The target is the mRNA interferase MazF: MAKSYIPERNHIIWLDFEPTKGKEIRKYRPTLVLSSKEYNGATGLVICCPISTSIRGGNTEVPVNNLDQPSVVAASLIQTLSWKDRKAKFITEAEHPVMDEVLYRIIPLIGADQLFEESI

The starting binder is a nanobody: EVQLVESGGGVVQPGGSLRLSCAASGFTSNTLYLYWYRQAAGIERELIASINILGDTKYADSVKGRFTISRDNSENTMYLQMNSLRAEDTGLYYCVKRDIDLGSPVTVTYVWGQGTLVTVSS

Modelled complex:
């Protein structure tokens, strides 16, 4: 008997980002999981960033090279979504240094860098 | 092992300009901040400018509007453009790299350059 999958930090998963609005076509995207397995299991939610093949070269994009097309994590598009309701499915794990590069962008975007900033 | 080397210091008259450079060998993607500090004789070091990985900048009030920090990631180089220099800007200017390791625990380290001397005098 297979156990239910619970998303973990550093997993890349398929996730339905645009759940059905009546009869609209669903849009599954690769997604980088930021939140811990413990949080995800306890809440049914995942904190995540979408992965896209639309590469614009912006400073908040982080390359992902272990998918079937050249892709980027959109590190600025942080979302909290129900992984249970969005049919999450494991794809792979992000390779080093993808997660670190994403976190290095998120830290200043949300002001968490101020915890480490020297006073001017 | 990362080393920082400042250059571009020198003697300049009040109102003049200088451009400092800081070249890093072995830059890594874990550099969260780059800083310029300065130290006049007999005074504690002053943090005067910062730039983060996103390109956001901050300045001390004493230099705001006169100094501009920038970075060129392709050349692993940071710059400080200093305009409208004043006698009180005289000092030894250091570049500093602040790295963060997101391990457990999170650690923060600093790498300092040797400094480049700026003298503003008539």
């Amino acid at each position: 008997m297979a156990k239910s999958y619970i998303p973990e930090r550093n997993h890349i998963i398929w996730l339905d980002f645009e759940p059905t609005k009546g009869k609209e076509i669903r849009k599954y995207r690769p997604t980088l999981v930021l939140s811990s397995k413990e949080y995800n299991g306890a809440t049914g939610l995942v904190i995540c960033c979408p992965i896209s093949t639309s590469i614009r070269g912006g400073n908040t994009e982080v390359p992902v090279n272990n998918l079937d097309q050249p892709s980027v994590v959109a590190a600025s598009l942080i979302q909290t979504l129900s992984w249970k309701d969005r049919k999450a499915k494991f794809i792979t794990e992000a390779e080093h240094p993808v997660m670190d590069e994403v976190l290095y962008r998120i830290i200043p975007l949300i002001g968490a860098d101020q915890l480490f900033e020297e006073s001017i | 092992e990362v080393q920082l080397v400042e250059s571009g210091g020198g003697v300049v008259q009040p109102g003049g300009s200088l451009r400092l450079s800081c070249a890093a060998s072995g830059f890594t993607s874990n550099t969260l901040y780059l800083y310029w500090y300065r130290q006049a004789a007999g005074i504690e070091r002053e943090l005067i400018a910062s730039i983060n990985i996103l390109g956001d900048t901050k300045y001390a009030d004493s230099v705001k509007g006169r100094f501009t920090i920038s970075r060129d990631n392709s050349e692993n180089t940071m710059y400080l453009q200093m305009n409208s220099l004043r006698a009180e800007d005289t000092g030894l200017y250091y570049c500093v790299k602040r790295d963060i390791d997101l391990g457990s625990p999170v650690t923060v380290t600093y790498v300092w350059g040797q400094g480049t001397l700026v003298t503003v005098s008539s």

The site lies near the target's C-terminus. A largely helical stretch offers the hydrophobic Tyr104, Pro108 and Phe116 among the acidic Glu101 and Asp113, and a loop follows with Glu117, Glu118 and Ile120. Numbering runs sequentially along each chain, without an antibody scheme. All structures and binding effects here are computed predictions, not experimental findings.

## Trial 1: Tyrosine 59 to valine

With tyrosine 59 mutated to valine, the complex is predicted to be about as tight as with the starting binder. This CDR2 tyrosine only grazes the target's Ile120, and valine makes no lasting contact, so little seems to be at stake. The starting binder remains the parent sequence, the best design so far, on which the next mutation is made.

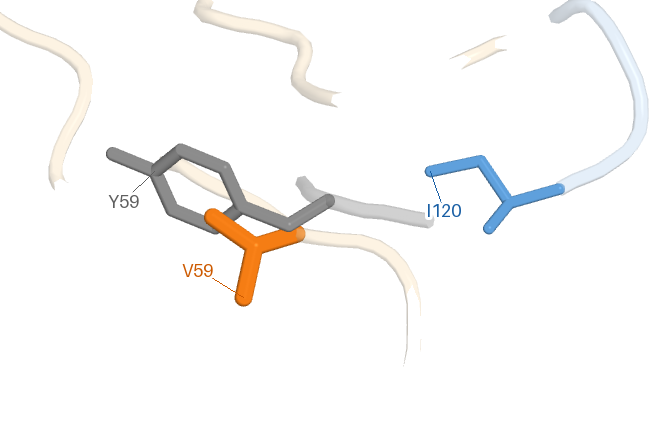
Tyrosine 59 to valine beside the target's Ile120, with the old side chain in gray, the new one in orange and the target in blue. Only one of the repeated predictions is pictured each time, with dashes for its possible hydrogen bonds; the text counts only contacts that most of the models share.

## Trial 2: Tyrosine 33 to phenylalanine

Changing tyrosine 33 to phenylalanine seems to help modelled binding. In CDR1, the tyrosine rests against the target's Asp113 and hydrogen-bonds to it. Phenylalanine lacks the hydroxyl for that bond but lies against both Asp113 and Glu117.

The binder's Asn52 now bonds to Asp113, and its Leu32 and Ile53 gain packing, while its Ile100 loses a backbone hydrogen bond and its Val106 a packing contact. The hydroxyl may be dispensable because another group takes over its partner. Phe33 joins the parent sequence.

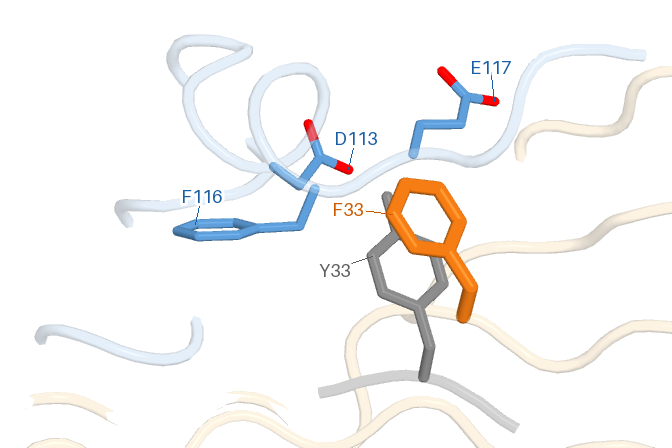
Tyrosine 33 to phenylalanine, with the target's Asp113, Phe116 and Glu117.

## Trial 3: Lysine 58 to isoleucine

The lysine 58 to isoleucine variant is predicted to bind worse than the parent sequence. The CDR2 lysine lies along the target's Glu117 and forms a salt bridge with it. Isoleucine, shorter and uncharged, holds no stable contact. Losing the charge pair probably explains the result, and Lys58 stays.

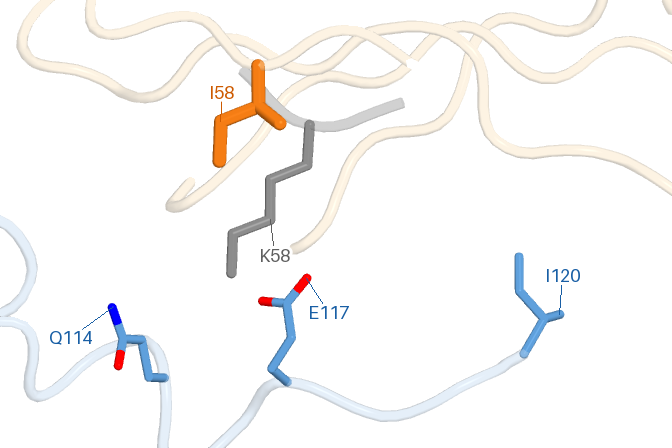
Lysine 58 to isoleucine, with the target's Gln114, Glu117 and Ile120.

## Trial 4: Aspartate 101 to serine

The complex bearing aspartate 101 to serine is expected to be about as tight as that of the parent sequence. Neither side chain at this CDR3 position engages the target steadily. A salt bridge appears between the binder's Arg98 and the target's Glu118, without evident benefit, and the mutation is not kept.

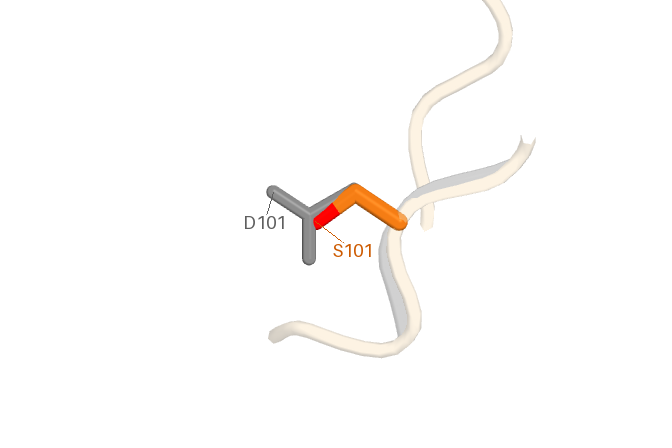
Aspartate 101 to serine, with no target residue near enough to draw.

## Trial 5: Phenylalanine 33 to arginine

Mutating phenylalanine 33 to arginine appears to hurt computed binding. The ring's packing against the target's Asp113 and Glu117 gives way to a glancing touch on Glu117, and the binder's Tyr35 loses its hold on the target's Glu118. A positive charge looks attractive among acids, but this position seems to value the ring's shape more. Phe33 stays.

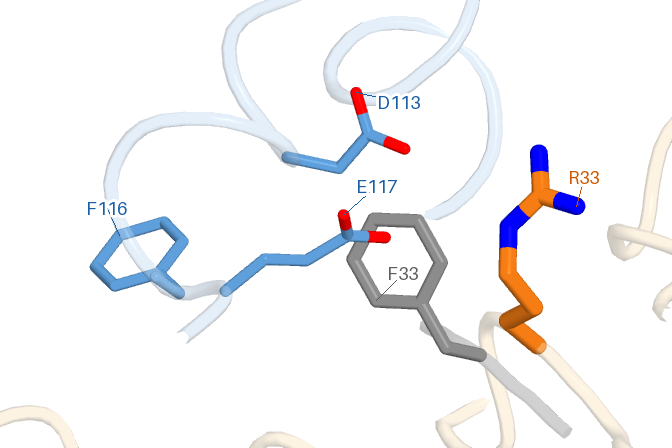
Phenylalanine 33 to arginine, with the target's Asp113, Phe116 and Glu117.

## Trial 6: Serine 29 to tyrosine

Against the parent sequence, the serine 29 to tyrosine variant is predicted to bind worse. The small CDR1 serine hydrogen-bonds to the target's Glu101. The variant cannot be placed reliably on the target, so its contacts are unknown and crowding by the ring is only a guess. The mutation is dropped.

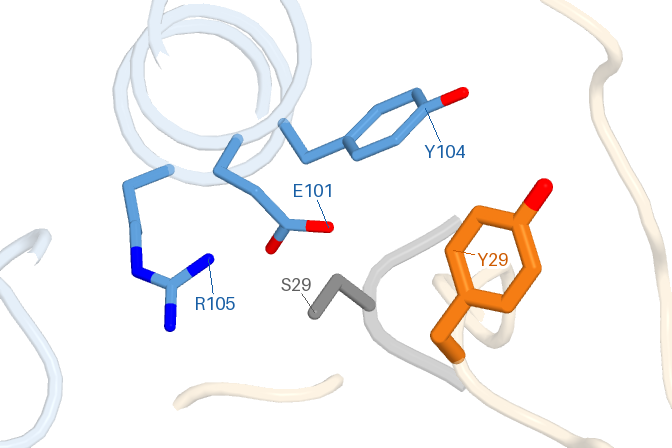
Serine 29 to tyrosine, laid onto the earlier design's pose, with the target's Glu101, Tyr104 and Arg105.

## Trial 7: Serine 29 to phenylalanine

With serine 29 changed to phenylalanine, the modelled complex is likely looser. The bond to the target's Glu101 disappears and the ring finds no lasting partner. Nearby contacts rearrange, with the binder's Leu32 replacing its Asn30 against the target's Tyr104. Both aromatic replacements fare poorly, suggesting that a small polar residue suits this spot, and Ser29 stays.

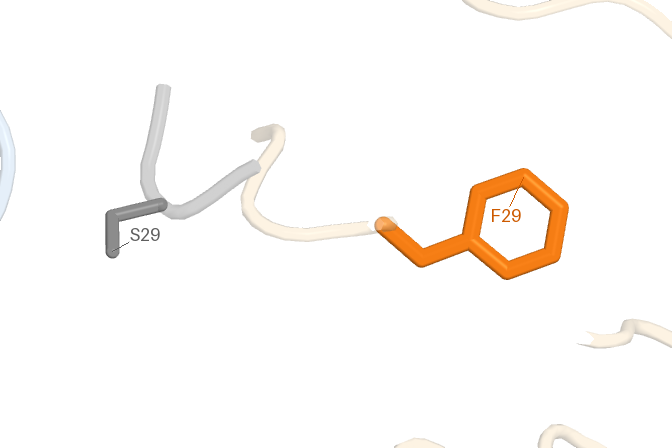
Serine 29 to phenylalanine, with the old binder laid onto the new pose and no target residue near enough to draw.

## Trial 8: Asparagine 52 to arginine

Changing asparagine 52 to arginine greatly helps predicted binding. The CDR2 asparagine offers only a hydrogen bond to the target's Asp113. Arginine forms a salt bridge with that aspartate, hydrogen-bonds to the target backbone at Pro108 and leans on the target's Gln114. The binder's Leu32 also settles against Asp113.

Length and charge probably work together here, since arginine's guanidinium group can pair with an acid while also reaching a backbone carbonyl. Arg52 enters the parent sequence.

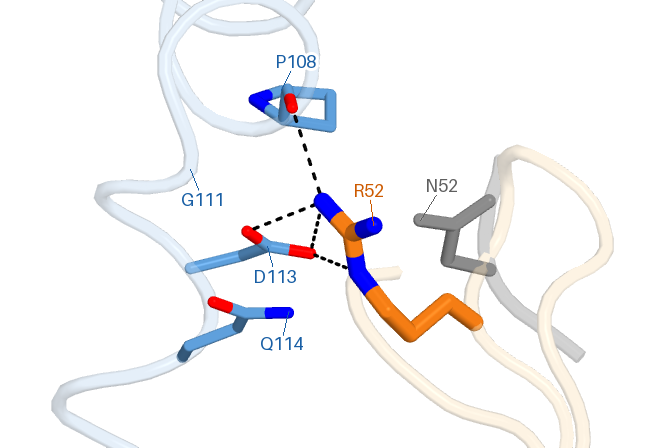
Asparagine 52 to arginine, with the target's Pro108, Gly111, Asp113 and Gln114.

## Trial 9: Leucine 32 to tyrosine

The leucine 32 to tyrosine variant is computed to bind worse than the parent sequence. In CDR1, leucine sits against the target's Asp113 and Phe116. Tyrosine keeps Asp113, leaves Phe116 and spreads over the target's Tyr104, Ile107 and Pro108, bonding to the Tyr104 backbone.

Despite these additions, the binder's Ile100 and Leu102 each lose some packing. The larger ring may be competing for surface that CDR3 already uses well. Leu32 is retained.

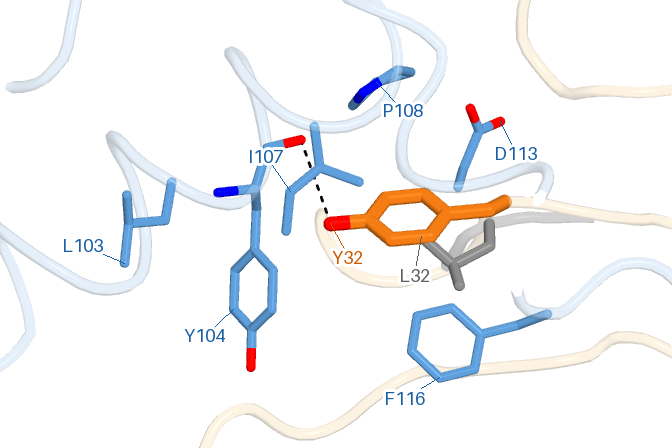
Leucine 32 to tyrosine, with the target's Leu103, Tyr104, Ile107, Pro108, Asp113 and Phe116.

## Trial 10: Arginine 98 to glutamine

The complex bearing arginine 98 to glutamine is predicted to be tighter. In the parent sequence, this CDR3 arginine merely brushes the target's Phe116 and Glu118. Glutamine nestles against Phe116 and hydrogen-bonds to its backbone, while the binder's Phe33 gains contact with the target's Gln114. A well-placed neutral amide seems to be worth more than a loosely held charge. Gln98 is carried forward.

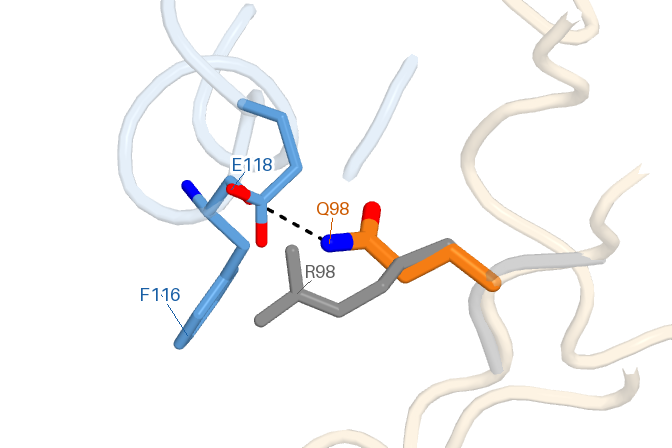
Arginine 98 to glutamine, with the target's Phe116 and Glu118.

## Trial 11: Arginine 52 to asparagine

Returning arginine 52 to asparagine seems to hurt modelled binding. A hydrogen bond to the target's Asp113 replaces the salt bridge, and this position's links to the target's Pro108 and Gln114 vanish. A new bond from the binder's Ser50 to the target's Glu117 apparently cannot compensate. Arg52 stays.

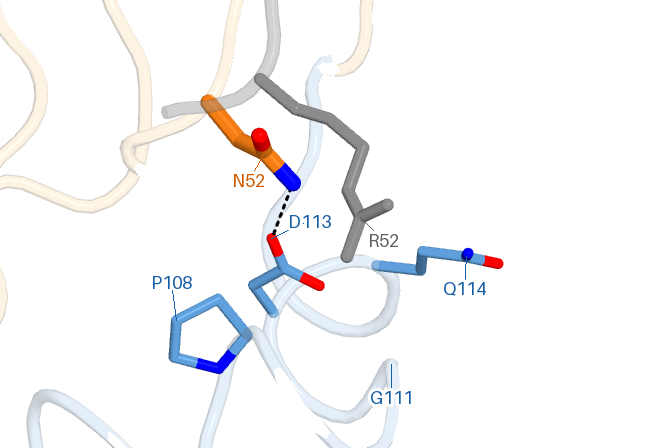
Arginine 52 to asparagine, with the target's Pro108, Gly111, Asp113 and Gln114.

## Trial 12: Arginine 52 to serine

Compared with the parent sequence, the arginine 52 to serine variant is expected to bind worse. Serine scarcely reaches the target's Asp113 and makes none of arginine's other contacts. As with asparagine, the binder's Leu32 and Phe33 also lose some packing. Both short, neutral residues point to a need for reach and charge, and Arg52 is kept.

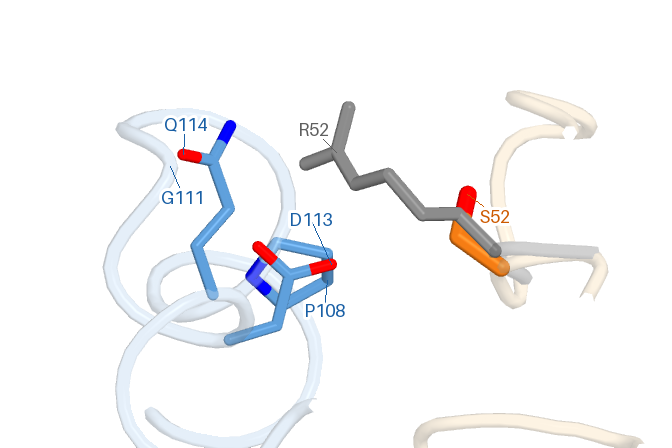
Arginine 52 to serine, with the target's Pro108, Gly111, Asp113 and Gln114.

## Trial 13: Phenylalanine 33 to proline

With phenylalanine 33 mutated to proline, the computed complex is likely looser. The phenyl ring spans the target's Asp113, Gln114 and Glu117, whereas proline meets only Asp113. The binder shifts on the target, and its Ser29 loses the bond to the target's Glu101. Proline's smaller surface and constrained backbone may both unsettle CDR1, and Phe33 remains.

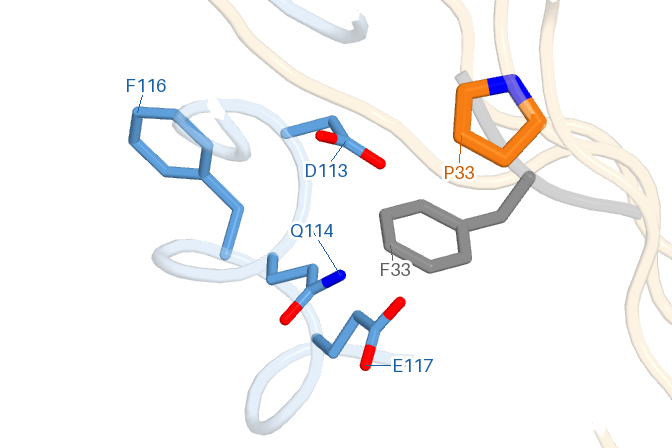
Phenylalanine 33 to proline, with the target's Asp113, Gln114, Phe116 and Glu117.

## Trial 14: Asparagine 30 to leucine

Changing asparagine 30 to leucine sharply hurts predicted binding. Either residue at this CDR1 position rests on the target's Tyr104, but with leucine the neighboring binder residue Ser29 no longer bonds to the target's Glu101. Asparagine may support the loop's shape, although the contacts do not fully explain so large a drop. The mutation is discarded.

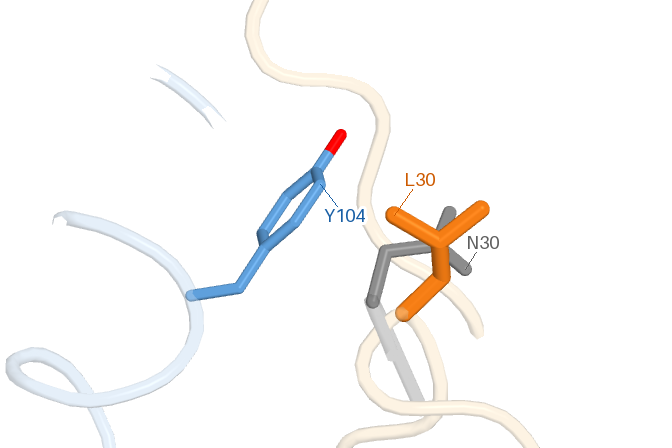
Asparagine 30 to leucine, with the target's Tyr104.

## Trial 15: Tyrosine 35 to aspartate

The tyrosine 35 to aspartate variant is predicted to bind worse than the parent sequence. At the end of CDR1, tyrosine lies against the target's Glu118 and hydrogen-bonds to its backbone. Aspartate makes no persistent contact, and the binder's Phe33, Arg52 and Gln98 lose interactions too. It is probably too short, and nearby target acids may repel it. Tyr35 stays.

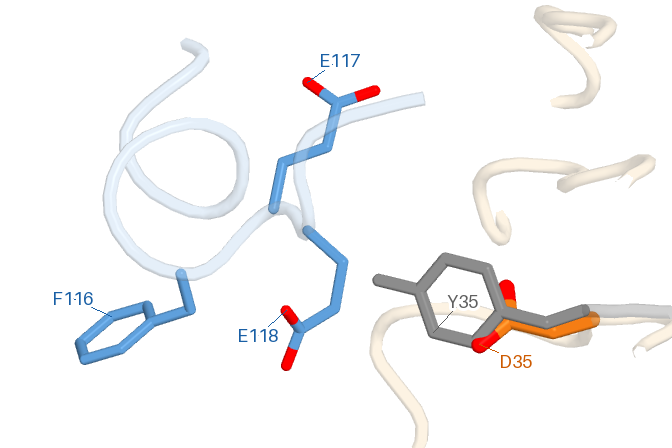
Tyrosine 35 to aspartate, with the target's Phe116, Glu117 and Glu118.

## The final design and what the target favors

The best design of the series combines tyrosine 33 to phenylalanine, asparagine 52 to arginine and arginine 98 to glutamine, and is predicted to bind far better than the starting binder.

Its sequence is: EVQLVESGGGVVQPGGSLRLSCAASGFTSNTLFLYWYRQAAGIERELIASIRILGDTKYADSVKGRFTISRDNSENTMYLQMNSLRAEDTGLYYCVKQDIDLGSPVTVTYVWGQGTLVTVSS

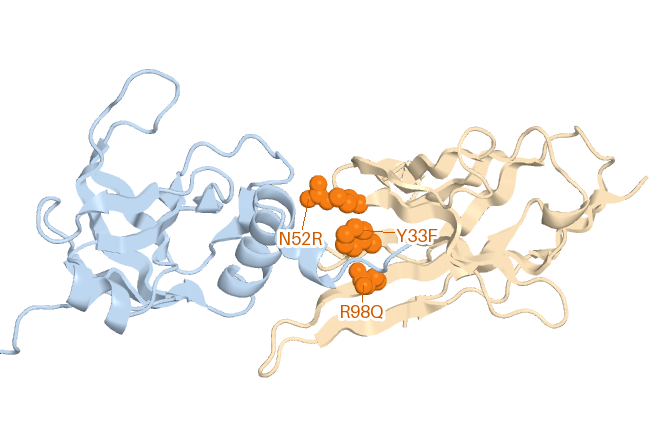
The whole final complex, with the target in pale blue, the binder in pale orange and the side chains that differ from the start as orange spheres.

The predictions favor positive charge where it pairs directly with a target acid: Arg52 with Asp113, and Lys58 with Glu117. Elsewhere on the binder, fit seems to matter more, with a plain aromatic ring at 33, a neutral amide at 98 and a tyrosine at 35, the last two bonding to the target backbone. Hydrophobic binder residues, including Leu32, Ile53, Leu54, Ile100 and Leu102, cover the target's Tyr104, Pro108 and Phe116, though of these binder positions only 32 is varied here.

In CDR1, the predictions also favor keeping the small, polar Ser29 and Asn30. Across the binder, they argue against aromatic bulk at 29 or 32, leucine at 30, arginine or proline at 33, aspartate at 35, and shorter, uncharged side chains at 52 or 58.